# Mutational trials of a minibinder against 2-oxoglutarate ferredoxin oxidoreductase subunit delta

The target is 2-oxoglutarate ferredoxin oxidoreductase subunit delta from Actinomycetes.

Target sequence: MTMATIRSTGTVVIDVDACKGCDLCVAACPVDVLVMTTDEVNVRGYPYPQLLPGCVGCKACSQICPDFVFQVYRFETPVEHEVSDPPPESSLESSEGVQ

Starting binder sequence: GNYKKKIKKRAKELKKKLDKLAKKVELYDDDEDYYYEIMVKAMKRVLKYIERLVDDDDFNDRAGDDDDDGDDYSAETQLNRLENMIEILEEDVN

Backbone model:
Amino acid sequence: MTMATIRSTGTVVIDVDACKGCDLCVAACPVDVLVMTTDEVNVRGYPYPQLLPGCVGCKACSQICPDFVFQVYRFETPVEHEVSDPPPESSLESSEGVQ
Amino acid sequence: GNYKKKIKKRAKELKKKLDKLAKKVELYDDDEDYYYEIMVKAMKRVLKYIERLVDDDDFNDRAGDDDDDGDDYSAETQLNRLENMIEILEEDVN
Repeated sequence: MTMATIRSTGTVVIDVDACKGCDLCVAACPVDVLVMTTDEVNVRGYPYPQLLPGCVGCKACSQICPDFVFQVYRFETPVEHEVSDPPPESSLESSEGVQ
Repeated sequence: GNYKKKIKKRAKELKKKLDKLAKKVELYDDDEDYYYEIMVKAMKRVLKYIERLVDDDDFNDRAGDDDDDGDDYSAETQLNRLENMIEILEEDVN
């Protein structure tokens, strides 16, 4: 059993129903904490981003998103998350963002 | 066409600006240098994404098929957004 701690120094609020599924935010995220849904779509019929632990509040996703899906916040005190079997920092095949 | 050539030329110009910005960011020694470095990393990723858009015609068809907003997802529009991101950070570090 492998346990790890991931720290978030920020977070994003995601306007799921504004998203048109363009993947730009996933590409832009420098810490790879955004993944598009694979088995779910929003009310427009598009996949949408989901947030994983590790956000740093850098605002790249909000600055690049053409649909204003993201509001970005930075925490004064980091939030720690315990995760079992965390993925490698390389997330080439991360299609799992549900739940 | 001329569109691909125009976009590739502009992407090359933005890469040069971004490389210069990355060097300036490395000179900062305060709490903000972490976020400057992270933003430069994000900008480099966005540029790579845009270059992929230009080289992969099918890639452009994935977003906005029903979209009335015109070119919101085009490679040129994304270069404009990237340039604006770079300029915002340049103002902070200069």

All structures and binding outcomes described here are computational predictions, not measurements.

## Trial 1

The binder receives p.Met39Trp + p.Lys41Met + p.Arg45Ile, all in helix 2. Met39 packs against target Cys58 and Ala60, and Lys41 hydrogen-bonds to the target's Pro30 backbone. Arg45 bonds to the backbone of target Ala27 and Cys29 and forms a salt bridge with Asp32. Predicted affinity decreases sharply. No reliable binding mode emerges, possibly because hydrophobic side chains cannot replace those polar bonds.

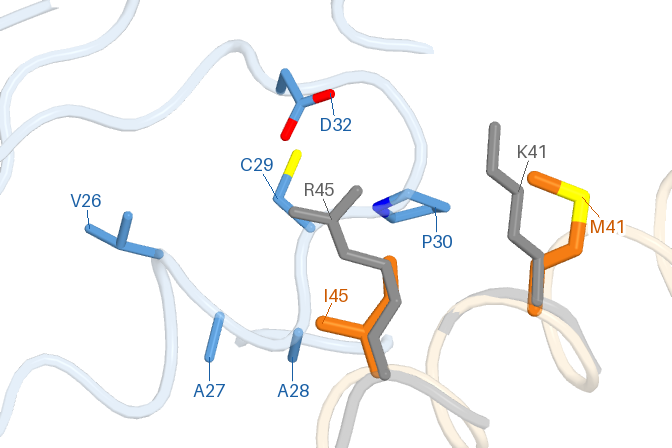
Mutations p.Arg45Ile + p.Lys41Met are overlaid on the parent pose near target Ala27, Pro30 and Asp32, with old side chains gray, new ones orange and target residues blue. The close-ups each come from a single predicted structure, whose polar contacts are dashed; a bond that most other predictions lack is treated as absent in the text.

## Trial 2

In p.Arg45Lys + p.Arg62Pro, the Asp32 partner changes along with a loop residue lacking stable target contact. The pair is predicted to be neutral. Lys45 keeps the salt bridge and the bond to target Cys29, which probably makes the Ala27 bond dispensable.

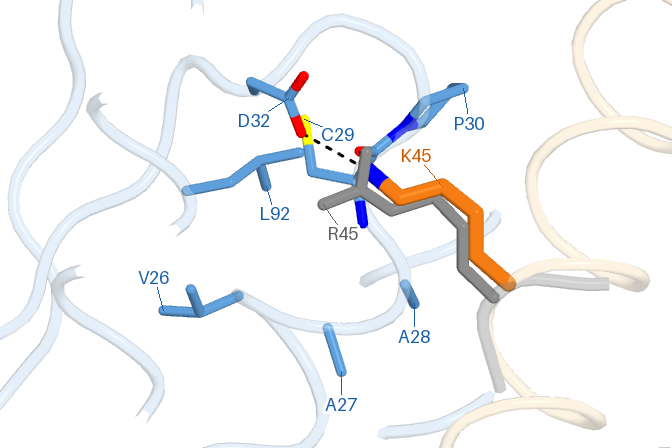
Mutation p.Arg45Lys is shown with target Ala27, Cys29 and Asp32.

## Trial 3

Mutations p.Ile38Met + p.Met39Asn replace neighbours that both touch target Cys58, with Ile38 also meeting Pro30 and Met39 meeting Ala60. They are predicted to be tolerated. Met38 lies against target Pro30 and Val56, while Asn39 hydrogen-bonds to Gln63 and the Cys58 backbone, perhaps offsetting lost packing.

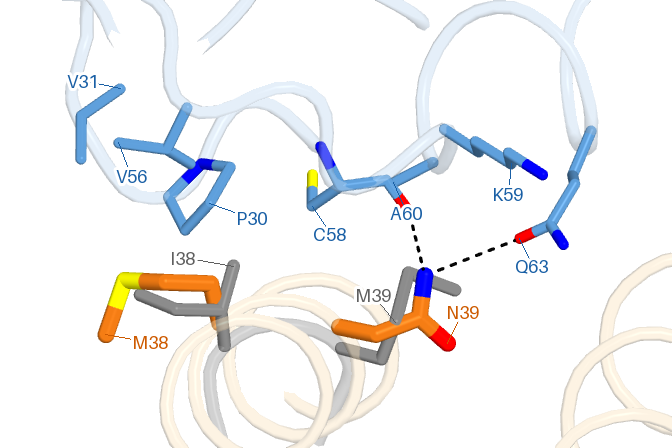
Mutations p.Ile38Met + p.Met39Asn appear beside target Pro30, Val56, Cys58 and Gln63.

## Trial 4

This trial applies p.Lys41Glu + p.Ala63Gly + p.Asp69Asn. Lys41 bonds to target Pro30, loop residue Ala63 has no lasting contact, and Asp69 in helix 3 pairs with target Lys20. The variant is a much poorer predicted binder. Glu41 cannot donate the hydrogen bond, Asn69 loses the salt bridge, and binder Met85 leaves target Ala60 and Ile64. Any of these losses could contribute.

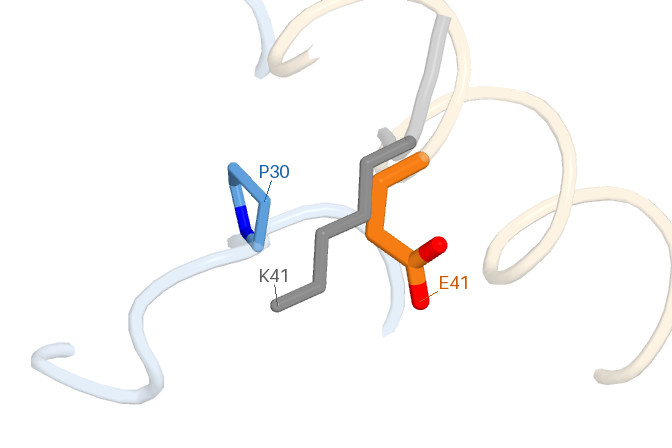
Mutation p.Lys41Glu is shown beside target Pro30.

## Trial 5

With p.Met39Arg + p.Lys41Arg, arginines replace the residues facing target Cys58 and Ala60, and Pro30, respectively. Predicted affinity is essentially unchanged. Arg39 still packs against Cys58 and Arg41 against Pro30, though without the hydrogen bond. Their long aliphatic segments may preserve enough contact.

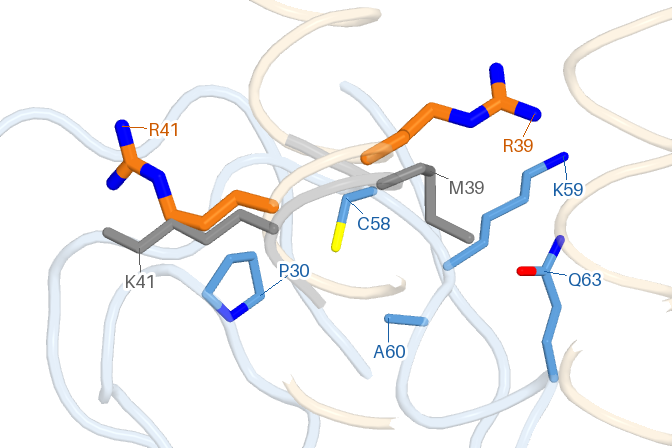
Mutations p.Met39Arg + p.Lys41Arg are drawn with target Pro30, Cys58 and Ala60.

## Trial 6

Mutations p.Arg45Gln + p.Tyr73Lys alter the partner of target Asp32 and a helix 3 ring that rests on target Cys22 and Pro66 and hydrogen-bonds to Asp67. The combination is predicted to be highly damaging. The complex cannot be modelled with confidence, perhaps because two anchors are disturbed together.

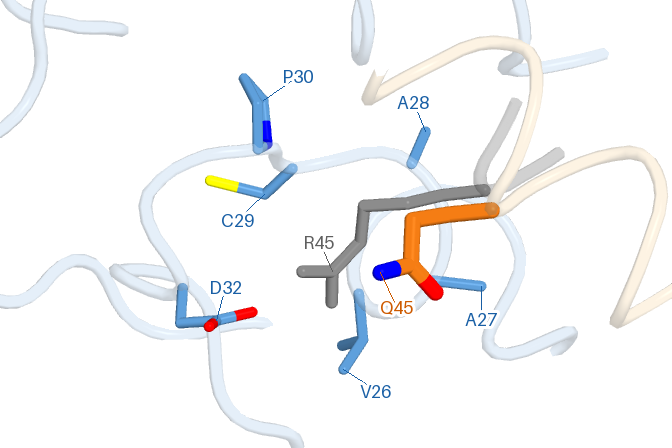
Mutation p.Arg45Gln is shown with target Ala27, Cys29 and Asp32.

## Trial 7

Next comes p.Arg45Lys + p.Asp67Ser + p.Asp72Glu. Arg45 pairs with target Asp32, the binder's Asp67 sits in a loop without persistent contact, and Asp72 grazes target Pro66. The set is predicted to be neutral. Lys45 again holds Cys29 and Asp32. Glu72 gains a salt bridge to target Lys20 but approaches target Asp67, so attraction and repulsion may cancel.

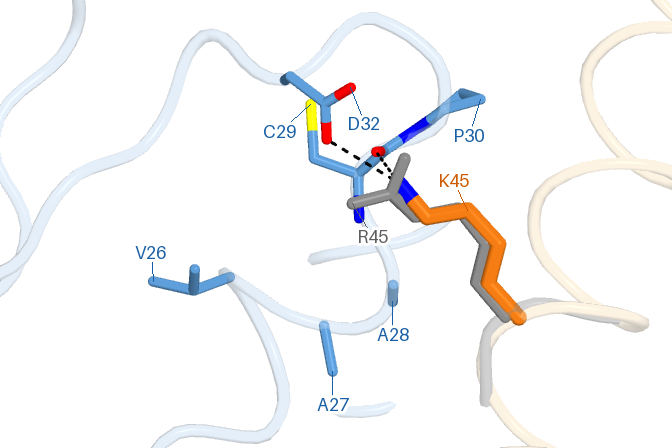
Mutation p.Arg45Lys appears beside target Cys29 and Asp32.

## Trial 8

In p.Tyr73Ile + p.Met85Gly, the ring over target Cys22 and Pro66 changes along with Met85, which reaches from helix 4 to target Ala60, Gln63 and Ile64. Predicted affinity decreases steeply. No dependable pose is found. Isoleucine offers neither a flat face nor a hydrogen bond, and glycine removes packing and may weaken the helix.

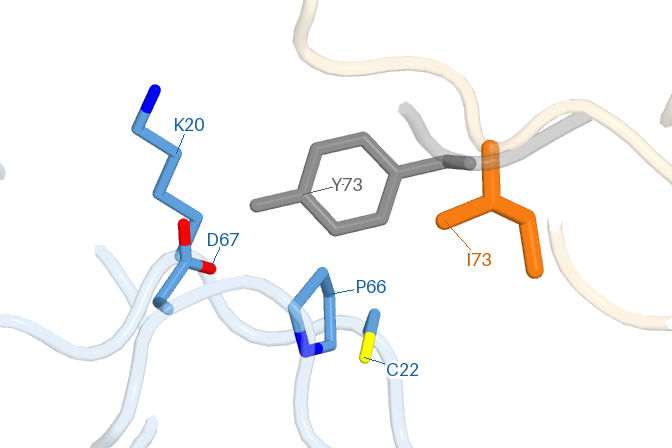
Mutation p.Tyr73Ile is overlaid on the parent pose near target Cys22, Pro66 and Asp67.

## Trial 9

Mutations p.Arg45Asn + p.Tyr73His revisit the partners of target Asp32 and Asp67. They are predicted to be tolerated. Asn45 bonds to the target's Ala28 backbone, so the salt bridge appears inessential. His73 retains the tyrosine's contacts and adds target Lys20, suggesting that a polar ring suits this site.

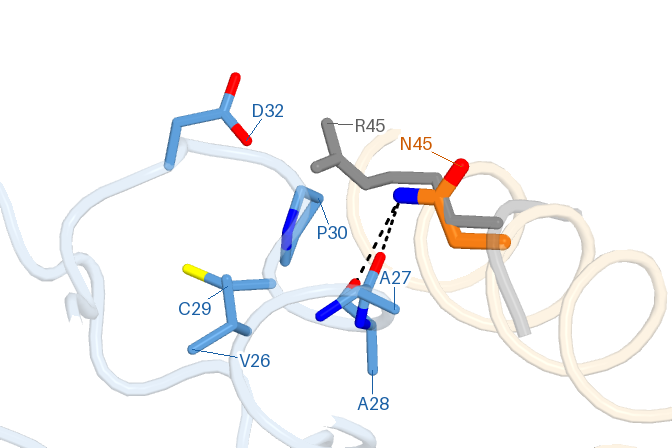
Mutation p.Arg45Asn is shown with target Ala28 and Asp32.

## Trial 10

Here p.Ala63Gly + p.Met85Ser changes a loop residue with no regular contact and the methionine covering target Ala60, Gln63 and Ile64. The result is a far poorer predicted binder. Its placement is uncertain. Serine is probably too small and polar for this patch, although Gly63, also present in trial 4, may contribute.

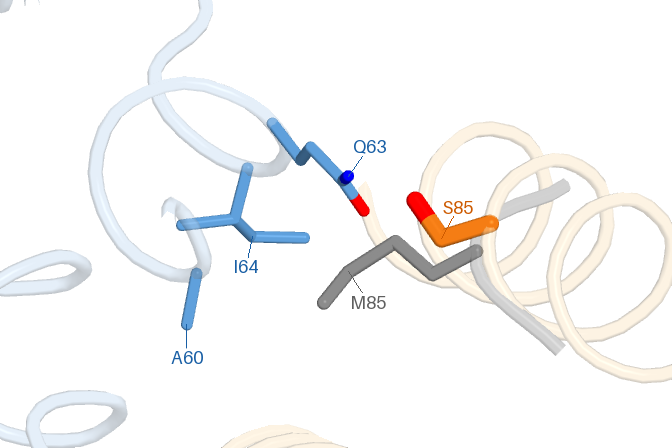
Mutation p.Met85Ser is overlaid on the parent pose near target Ala60, Gln63 and Ile64.

## Trial 11

The binder receives p.Ile38Pro + p.Arg45Leu + p.Arg81Val. Ile38 touches target Pro30 and Cys58, Arg45 bonds to Ala27, Cys29 and Asp32, and Arg81 in helix 4 lies on Ile64 and Pro66. These mutations are predicted to be strongly deleterious. No credible complex results. Proline may distort helix 2, leucine lacks polar groups, and valine has little reach.

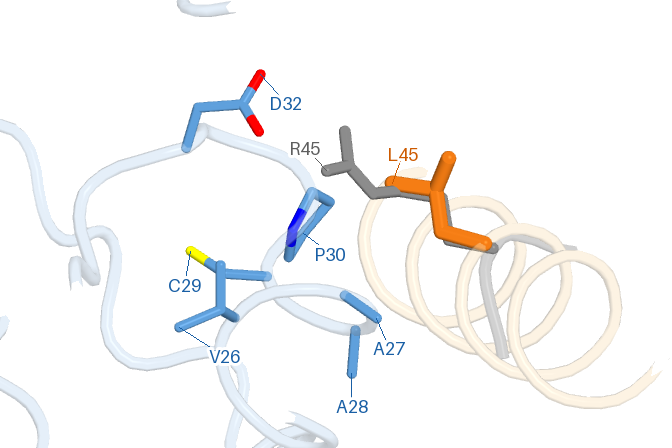
Mutation p.Arg45Leu is overlaid on the parent pose near target Ala27, Cys29 and Asp32.

## Trial 12

Mutations p.Tyr49His + p.Met85Leu replace a helix 2 ring on target Leu24 and Ala27 and the methionine on Ala60, Gln63 and Ile64. Predicted affinity decreases substantially. His49 keeps only Ala27, Leu85 keeps only Gln63, and binder Arg81 loses Ile64. Reduced hydrophobic coverage is a likely cause.

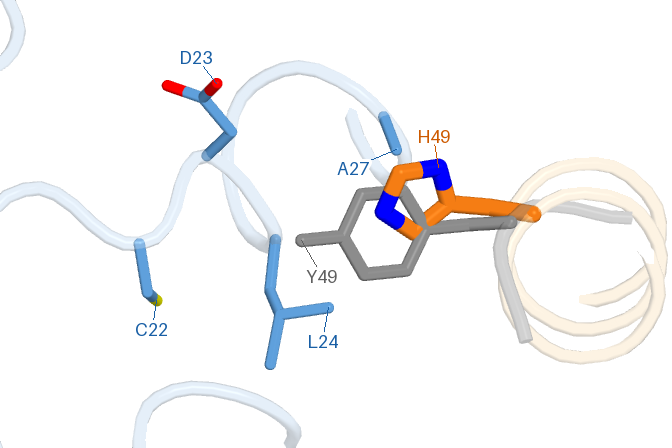
Mutation p.Tyr49His appears beside target Leu24 and Ala27.

## Trial 13

In p.Tyr35Phe + p.Ala42Val, both sites lie in helix 2. Tyr35 bonds to the target's Val56 backbone and packs against Cys58 and Arg74, while Ala42 touches Pro30. The pair is predicted to be severely damaging. The binder has no well-defined pose, possibly through loss of the hydroxyl or crowding by valine.

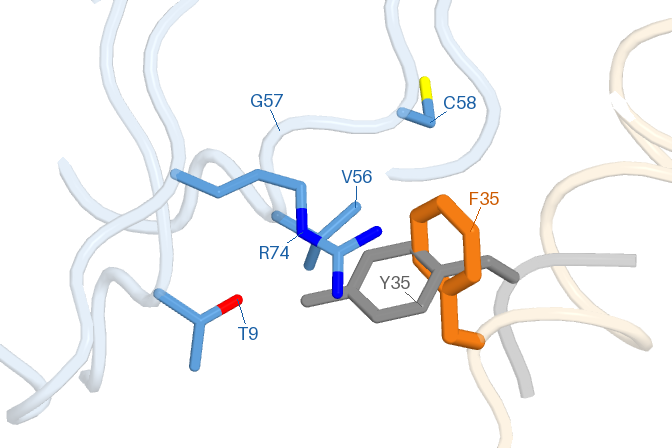
Mutation p.Tyr35Phe is shown with target Val56, Cys58 and Arg74.

## Trial 14

Mutations p.Tyr34Phe + p.Ile38Met alter the helix 2 residues touching target Val56, and Pro30 and Cys58, respectively. The variant is a better predicted binder and becomes the parent sequence. Phe34 stays on Val56 and Met38 spans all three residues, although binder Met39 loses Cys58. Flexible methionine may fit this nonpolar surface better, but its presence in the neutral trial 3 suggests that context matters.

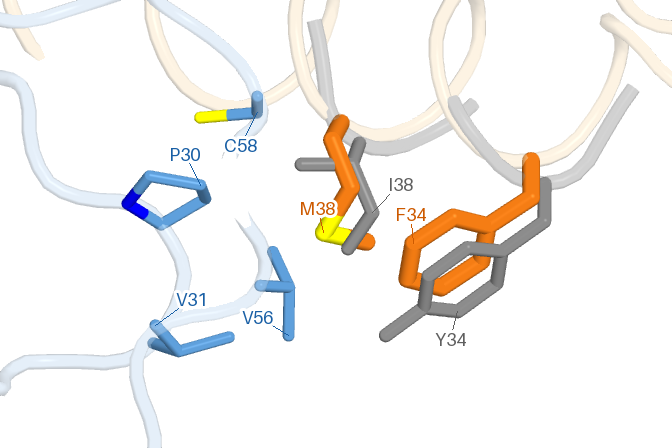
Mutations p.Tyr34Phe + p.Ile38Met are drawn with target Pro30, Val56 and Cys58.

## Trial 15

This trial applies p.Met39Ser + p.Met85Phe. In the new parent, Met39 contacts target Lys59 and Ala60, and Met85 contacts Gln63 and Ile64. Predicted affinity decreases greatly. Ser39 only brushes Cys58, Phe85 trades Ile64 for Lys59, and binder Tyr73 loses target Lys20 and Cys22. The rigid ring may shift the binder.

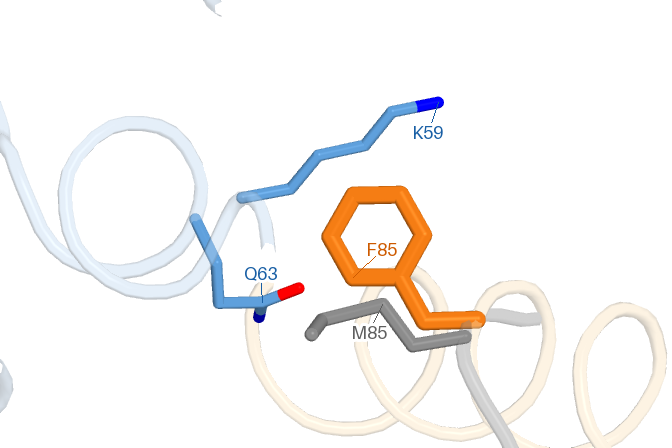
Mutation p.Met85Phe is shown near target Lys59 and Gln63, with the parent overlaid on the new pose.

## Trial 16

Mutations p.Met39Leu + p.Lys44Tyr + p.Lys48Arg change the contact with target Lys59 and Ala60, plus two helix 2 lysines that do not consistently engage the target. They are predicted to be beneficial, and the variant becomes the parent sequence. Leu39 packs against Ala60, while Tyr44 and Arg48 remain unengaged. These contacts do not explain the gain.

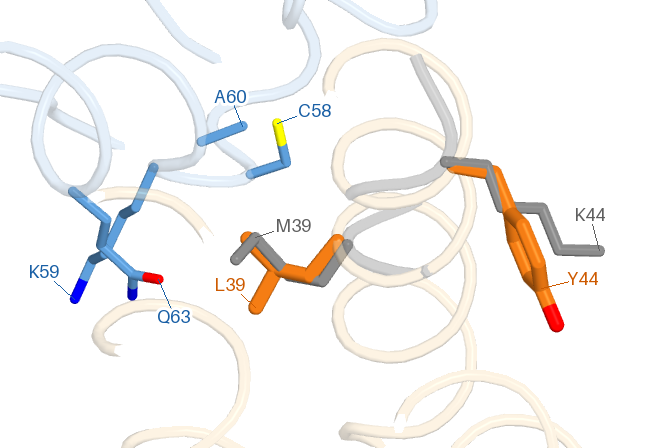
Mutations p.Met39Leu + p.Lys44Tyr appear with target Lys59 and Ala60.

## Trial 17

In p.Ala42Met + p.Arg45Trp, Ala42 starts against target Ala28, and Arg45 bonds to Ala27, Cys29 and Asp32. The change is predicted to be strongly deleterious. No convincing pose remains. Added bulk may hold helix 2 away from the target, and tryptophan is unlikely to reproduce arginine's bonds.

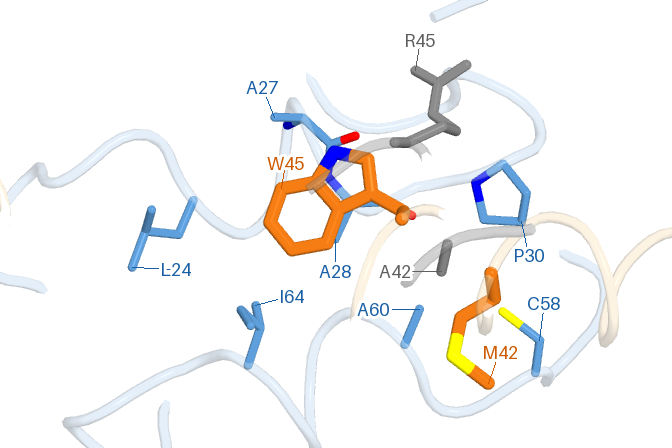
Mutations p.Ala42Met + p.Arg45Trp are shown with target Ala27, Ala28 and Pro30.

## Trial 18

The binder receives p.Leu39Ala + p.Lys41Met + p.Met85Val. Leu39 touches target Ala60, Lys41 bonds to Pro30, and Met85 covers Ala60, Gln63 and Ile64. The variant is a poorer predicted binder. Neither Ala39 nor Val85 reaches Ala60, and Met41 loses the hydrogen bond, which together may account for the decline.

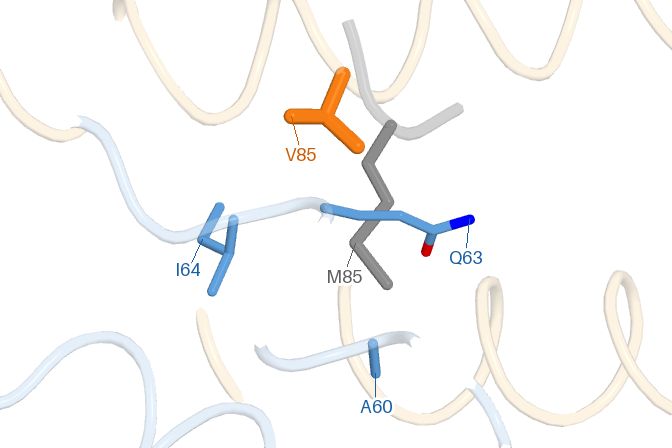
Mutation p.Met85Val appears beside target Ala60, Gln63 and Ile64.

## Best design

The best design comes from trial 16 and carries p.Tyr34Phe + p.Ile38Met + p.Met39Leu + p.Lys44Tyr + p.Lys48Arg. It is a far better predicted binder than the starting design, with a confidently modelled interface.

Final binder sequence: GNYKKKIKKRAKELKKKLDKLAKKVELYDDDEDFYYEMLVKAMYRVLRYIERLVDDDDFNDRAGDDDDDGDDYSAETQLNRLENMIEILEEDVN

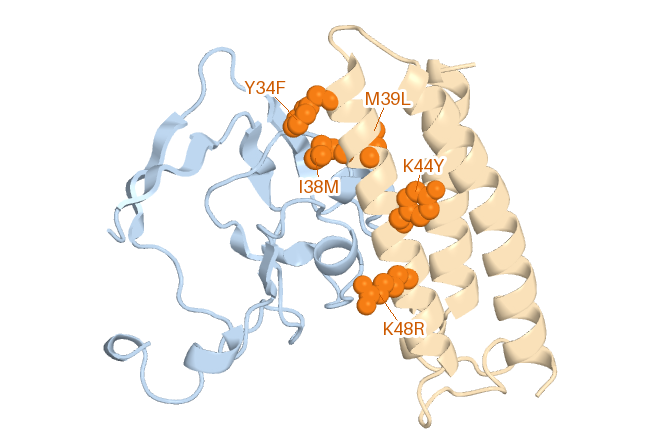
The final complex shows the target in pale blue, the binder in pale orange and the mutated side chains as orange spheres.

## What the predictions favor

Because every trial combines mutations, these preferences are inferences. On binder helix 2, the predictions favor nonpolar Phe34 and Met38 over the target's Pro30, Val56 and Cys58 surface, Leu39 against Ala60, and retention of Tyr35 and Tyr49. Position 39 also accepts asparagine or arginine. Position 41 favors a long basic side chain beside target Pro30, and position 42 a small one near Ala28.

Binder position 45 favors a donor that reaches the target backbone from Ala27 to Cys29. Arginine, lysine and asparagine do so, whereas the glutamine variant, which also lacks Tyr73, fares poorly. Position 73 favors a hydrogen-bonding ring, tyrosine or histidine, by target Pro66 and Asp67. On helix 4, Arg81 and Met85 cover target Ile64 and its neighbours, and every variant replacing Met85 has lower predicted affinity.

The predictions argue against hydrophobic residues at binder position 45, added bulk at 42, very small side chains at 39, nonaromatic residues at 73 and proline within helix 2.